The target is interferon tau-1 from sheep, a type I interferon that signals pregnancy. The site is a mostly helical surface with an adjoining loop, where hydrophobic side chains lie among many charged ones.

Target sequence: CYLSRKLMLDARENLKLLDRMNRLSPHSCLQDRKDFGLPQEMVEGDQLQKDQAFPVLYEMLQQSFNLFYTEHSSAAWDTTLLEQLCTGLQQQLDHLDTCRGQVMGEEDSELGNMDPIVTVKKYFQGIYDYLQEKGYSDCAWEIVRVEMMRALTVSTTLQKRLTKMGGDLNSP

Starting minibinder, 76 residues: MSAAAAGFFGYPPEELIRRARRVLARPDDDDDMELLAMRTGINSEFVFTDVEISEEDRRELEELAEEARRILDARQ

All structures here are predicted, and every effect on binding is a computed judgment of the modelled interface, not a measurement.

At the start, the binder's third helix makes most of the contacts. Its Leu36 lies against target Leu15, Lys16 and Asp19, its Thr40 against Met149 and Arg150, and its Phe48 against Lys34, Glu147 and Arg150. Binder Asp32 and Arg39 form salt bridges with target Lys16 and Asp19, respectively.

The first design, S44D+V47E+Q76Y, comes out far behind in the prediction, with no reliable placement of the binder. Val47 had rested on target Ile143, so a carboxylate there may be costly, though any of the changes could be responsible.

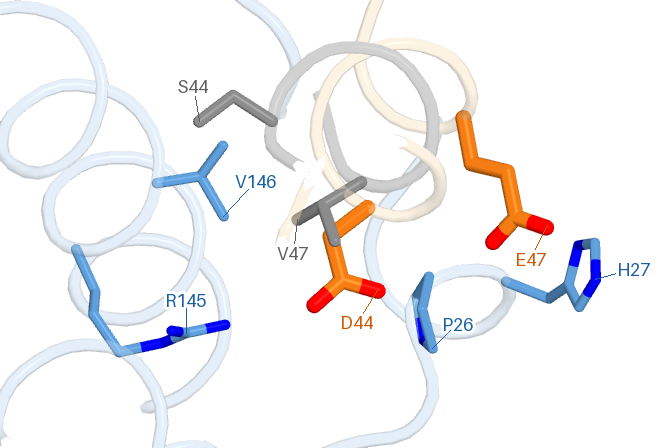
V47E and S44D near target Pro26 and Val146, with the old binder laid onto the new pose (old side chains gray, new orange, target blue). The close-ups each come from a single predicted structure, whose polar contacts are dashed; the text follows the consensus of the predictions, so the two can differ.

With M33S+F46M+F48W, the modelled interaction gets weaker. Trp48 hydrogen bonds to target Glu147 and reaches Phe36, but binder Ser33 gives up methionine's packing on target Arg12 and Leu15, a loss that may outweigh the gain.

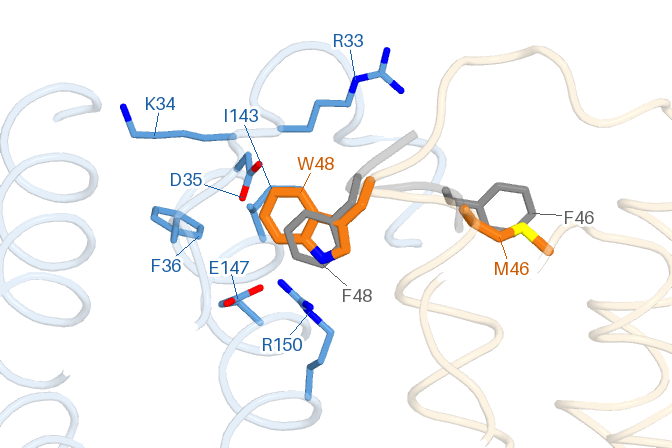
F48W and F46M, with target Lys34, Phe36 and Glu147.

M33F+F48E+D50S leaves the prediction about level. Glu48 trades aromatic packing for a salt bridge to target Arg150 while sitting near the like-charged Glu147, and binder Ser50 drops the bridge to target Arg33. Gains and losses plausibly cancel, and the start remains the working design.

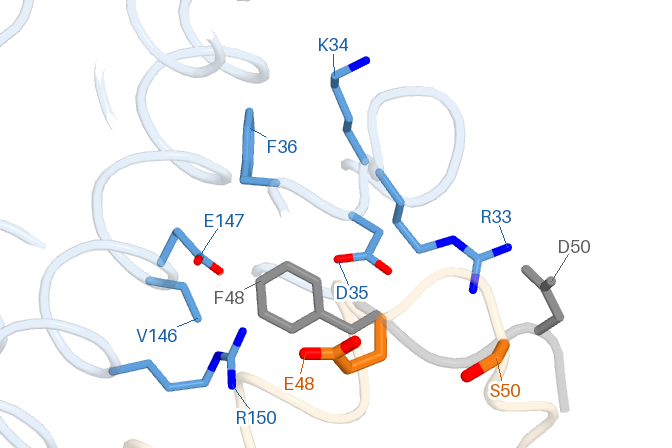
F48E and D50S, with target Arg33, Glu147 and Arg150.

F9Y+F48Y+D50Q is expected to hurt. In the binder's first helix, Phe9 covered target Arg150, Thr153 and Val154, whereas tyrosine keeps only Arg150. The bridge to target Arg33 also goes, and a hydrogen bond from Tyr48 to target Glu147 apparently cannot compensate.

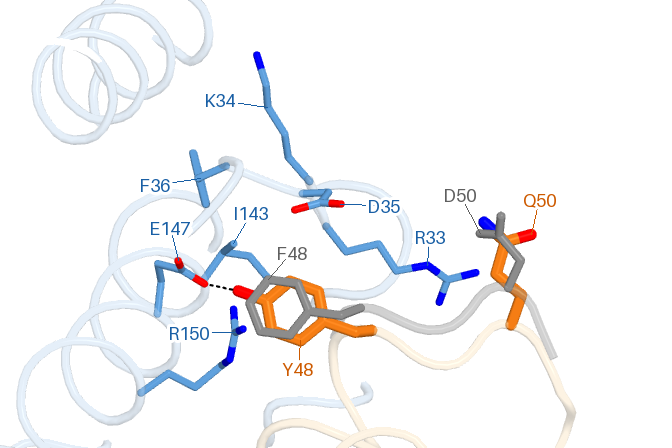
F48Y and D50Q, with target Arg33, Lys34 and Glu147.

The modelled interface deteriorates with L36Y+T40W+N43V+F46M. Trp40 spreads onto the patch that Leu36 held, leaving Tyr36 only target Lys16. The binder shifts and its Asp32 loses its salt bridge, which suggests too much bulk on this helix face.

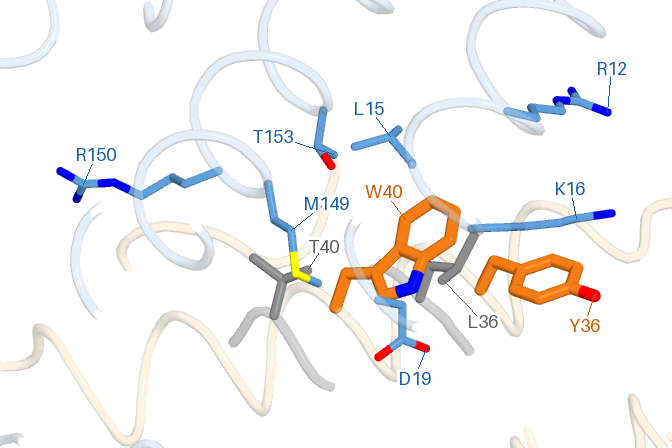
T40W and L36Y, with target Leu15, Lys16 and Met149.

For R39H+T40L+D50W, the predicted effect is negative. The binder sits differently: His39 meets target Thr153 where arginine had paired with Asp19, and binder Leu40 finds no stable partner. That lost charge pair may help position the helix.

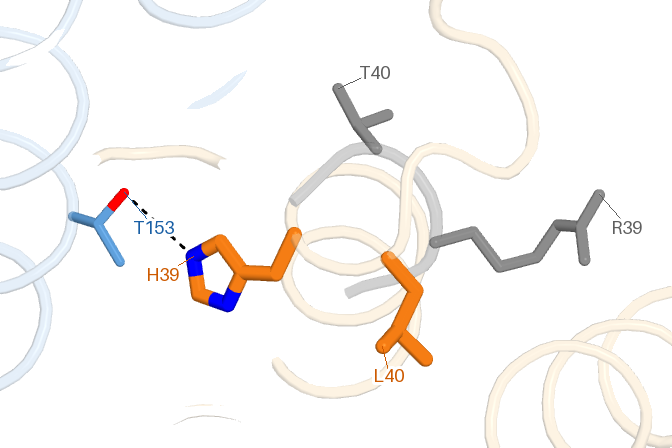
R39H and T40L near target Thr153, with the old binder laid onto the new pose.

T40I+N43F weakens the modelled interaction. Both larger side chains keep the same target partners, yet binder Phe48 comes off target Glu147 and Arg150. Extra volume midway along the helix may unseat its end.

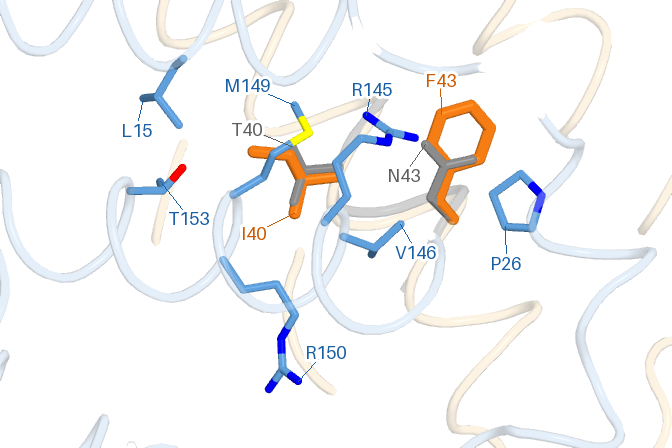
T40I and N43F, with target Pro26, Val146 and Met149.

V47Y+Q76V comes out slightly behind in the prediction. Tyr47 adds packing on target Pro26 and Val146 and a hydrogen bond to Glu142. Perhaps offsetting this, the binder's last residue leaves target Arg20, and Phe9, Asn43 and Phe48 lose some packing.

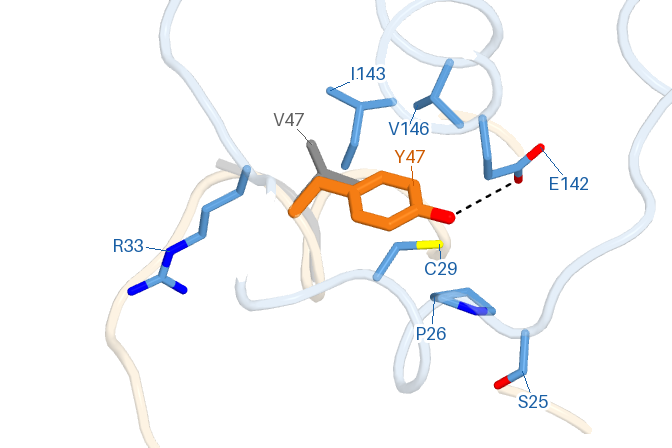
V47Y, with target Pro26, Glu142 and Ile143.

L36Q+V47W is expected to hurt badly. Position 47 moves from target Ile143 to His27 and Leu30, while the polar Gln36 keeps target Leu15 and Lys16 but not Asp19. The binder slides, possibly to accommodate the indole, and its Asp32 salt bridge breaks.

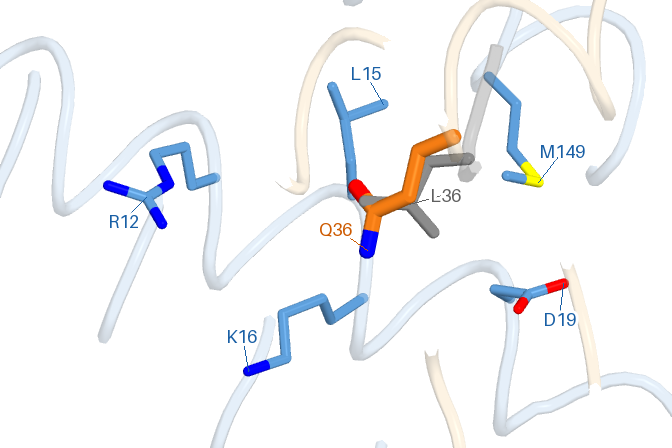
L36Q, with target Leu15, Lys16 and Asp19.

With G7A+D50P, the modelled interface improves, and this becomes the working design. The contacts hardly explain it: position 7 has no lasting target contact either way, and Pro50 gives up the bridge to target Arg33. Alanine may steady the first helix, or proline may stiffen the loop after the third.

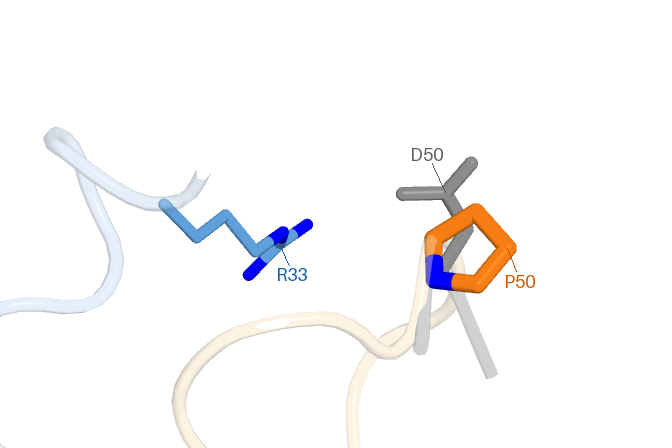
D50P beside target Arg33.

On that background, F9Y+L36Y+R39N+T40W has a strongly negative predicted effect. The new aromatics all find contacts, but the binder shifts, Asn39 does not engage target Asp19, and binder Asp32 switches from target Lys16 to Arg12. Crowding is again a likely contributor.

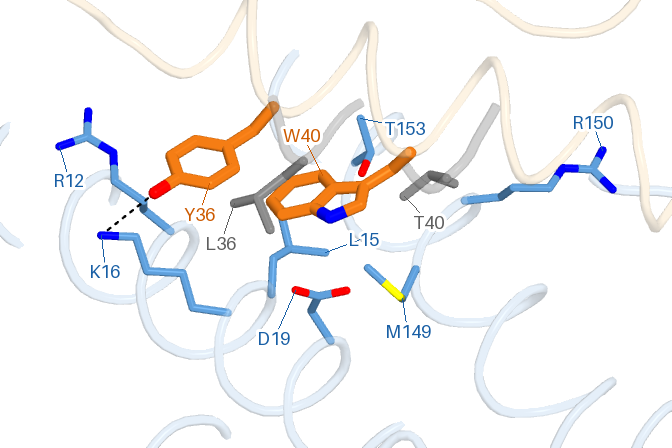
L36Y and T40W, with target Arg12, Lys16 and Met149.

F9L+F46L+E67R comes out ahead in the prediction and is carried forward. Leu9 keeps only target Arg150, Leu46 loosens phenylalanine's hold on target Pro26 and His27, and Arg67, in the binder's fourth helix, makes no persistent contact. With packing reduced, the contacts offer no clear reason for the gain.

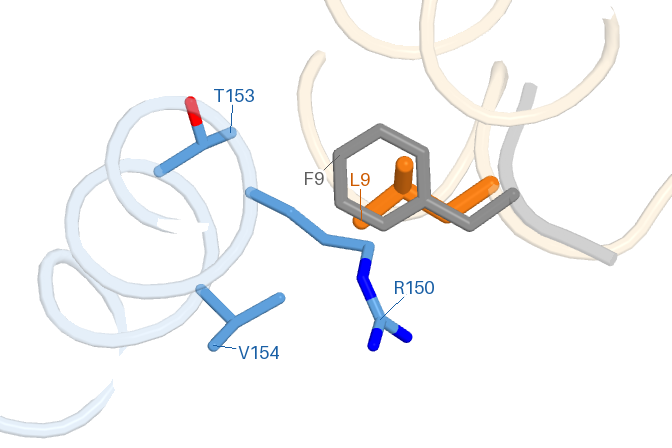
F9L, with target Arg150, Thr153 and Val154.

G10N+N43L+T49D+V51D makes the modelled interaction stronger, and these changes join the working design. Where Asn43 only grazed target Pro26 and Val146, leucine packs against Met149, a good hydrophobic match. Asp51 restores a salt bridge to target Arg33 from a new loop position, and binder Ser44 and Phe48 engage target Arg150. Any of these could contribute.

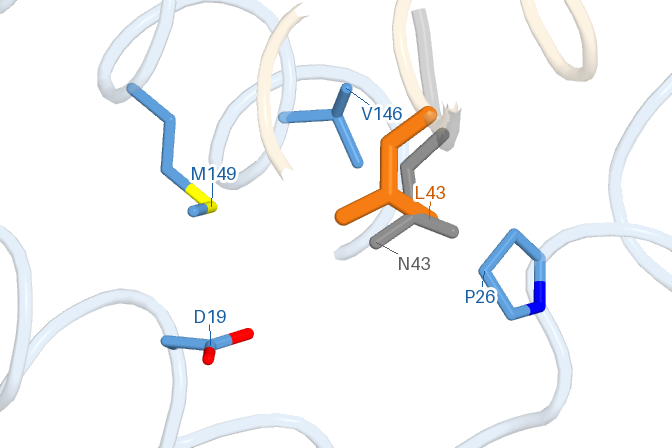
N43L, with target Pro26, Val146 and Met149.

The prediction puts A4Q+T40I+L46M+P50W behind the working design. Ile40 additionally reaches target Leu15, but binder Leu43 loses target Met149, as though the neighbours compete for room. Trp50 also gives up proline's contact with target Arg33.

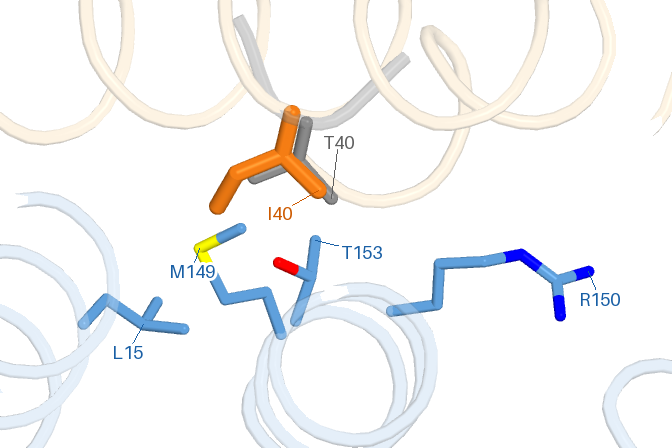
T40I, with target Leu15, Met149 and Arg150.

Under L9D+L36N+R39K+T40W, the modelled interface deteriorates sharply, leaving no trustworthy pose to inspect. Two packing leucines turn polar, the arginine paired with target Asp19 is replaced, and a bulky ring takes threonine's place, probably too much disruption together.

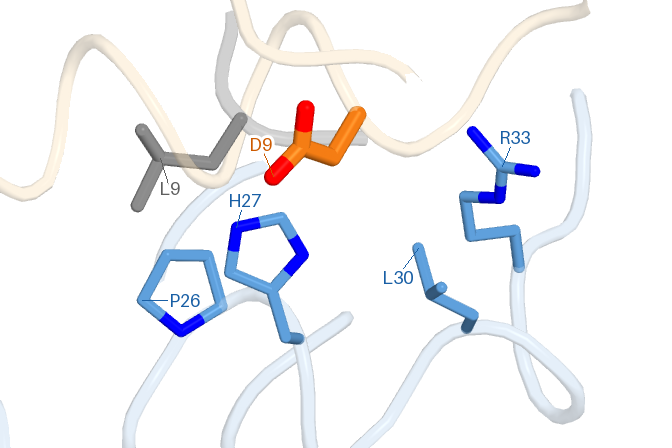
L9D, with target Pro26, His27 and Leu30 and the old binder laid onto the new pose.

A6T+P50W+Q76D makes little predicted difference and is not kept. Thr6 hydrogen bonds to target Glu44 where alanine had contacted Gln40 and Val154, and binder Asp76 pairs with target Lys16 and Arg20. Packing lost at binder Asp32, Val47 and Phe48 may balance this.

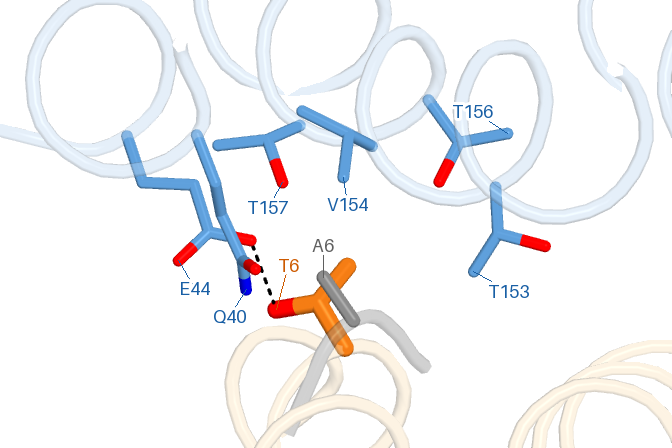
A6T, with target Gln40, Glu44 and Thr153.

The predicted effect of A5G+D32N+V47Q is negative. Gln47 keeps target Val146 and adds Ile143, but the neutral binder Asn32 cannot form aspartate's salt bridge to target Lys16. That loss, along with a looser hold on target Arg150, could explain the result.

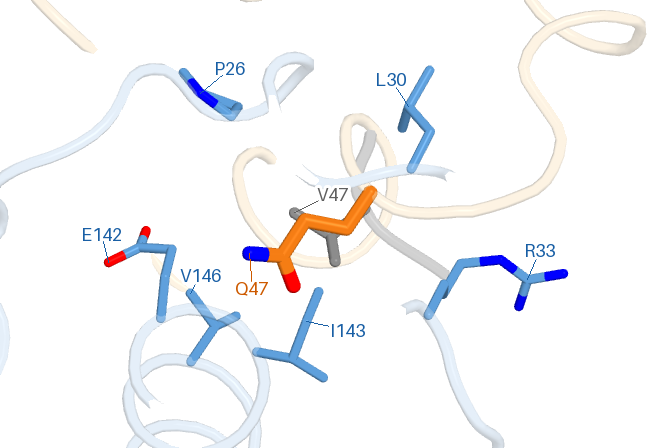
V47Q, with target Arg33, Ile143 and Val146.

With L9P+N10P+R39E, the modelled interaction gets much weaker, and the binder cannot be placed with confidence. Consecutive prolines probably break its first helix, and Glu39 would face target Asp19 with a like charge.

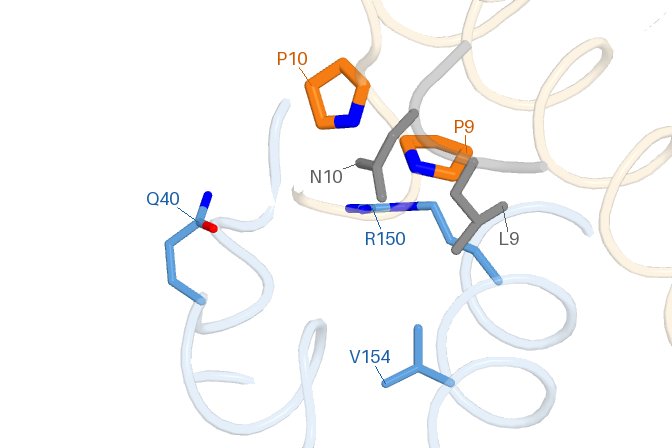
L9P and N10P, with target Gln40, Arg150 and Val154.

The best design overall carries G7A+F9L+G10N+N43L+F46L+T49D+D50P+V51D+E67R. It comes out far ahead of the start in the prediction, with a confidently modelled interface.

Final sequence: MSAAAAAFLNYPPEELIRRARRVLARPDDDDDMELLAMRTGILSELVFDPDEISEEDRRELEELAERARRILDARQ

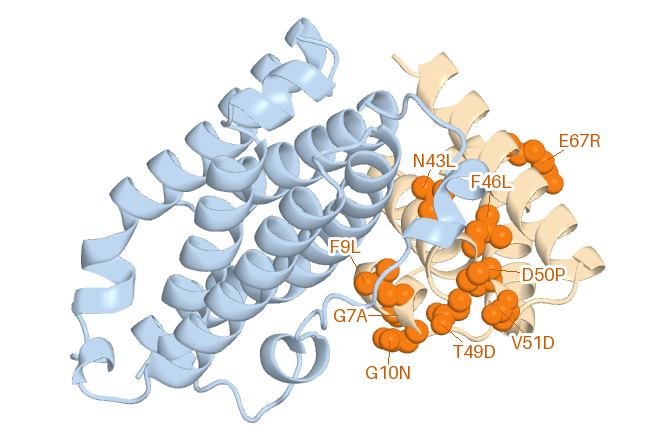
The final complex, with the target pale blue, the binder pale orange and side chains that differ from the start as orange spheres.

What the predictions favor is a closely fitting third helix flanked by complementary charges, although no change is tested alone and each preference is an inference. Binder Asp32, Arg39 and Asp51 pair with target Lys16, Asp19 and Arg33, respectively. Among them, modestly sized side chains do the packing: Met33 and Leu36 on target Arg12 and Leu15, Thr40 and Leu43 on target Met149, and Val47 on target Val146. Binder Leu9, Ser44 and Phe48 gather around target Arg150, though glutamate at 48 appears tolerable in one combination. Ala7 and Pro50 may support the binder's own shape.

The predictions disfavor extra bulk at binder positions 36, 40 and 47, polar replacements for Leu9, Leu36 or Val47, and prolines in the first helix. Every design that replaces Asp32 or Arg39 also falls behind. New contacts seem worth little here when they displace the helix or break those two salt bridges.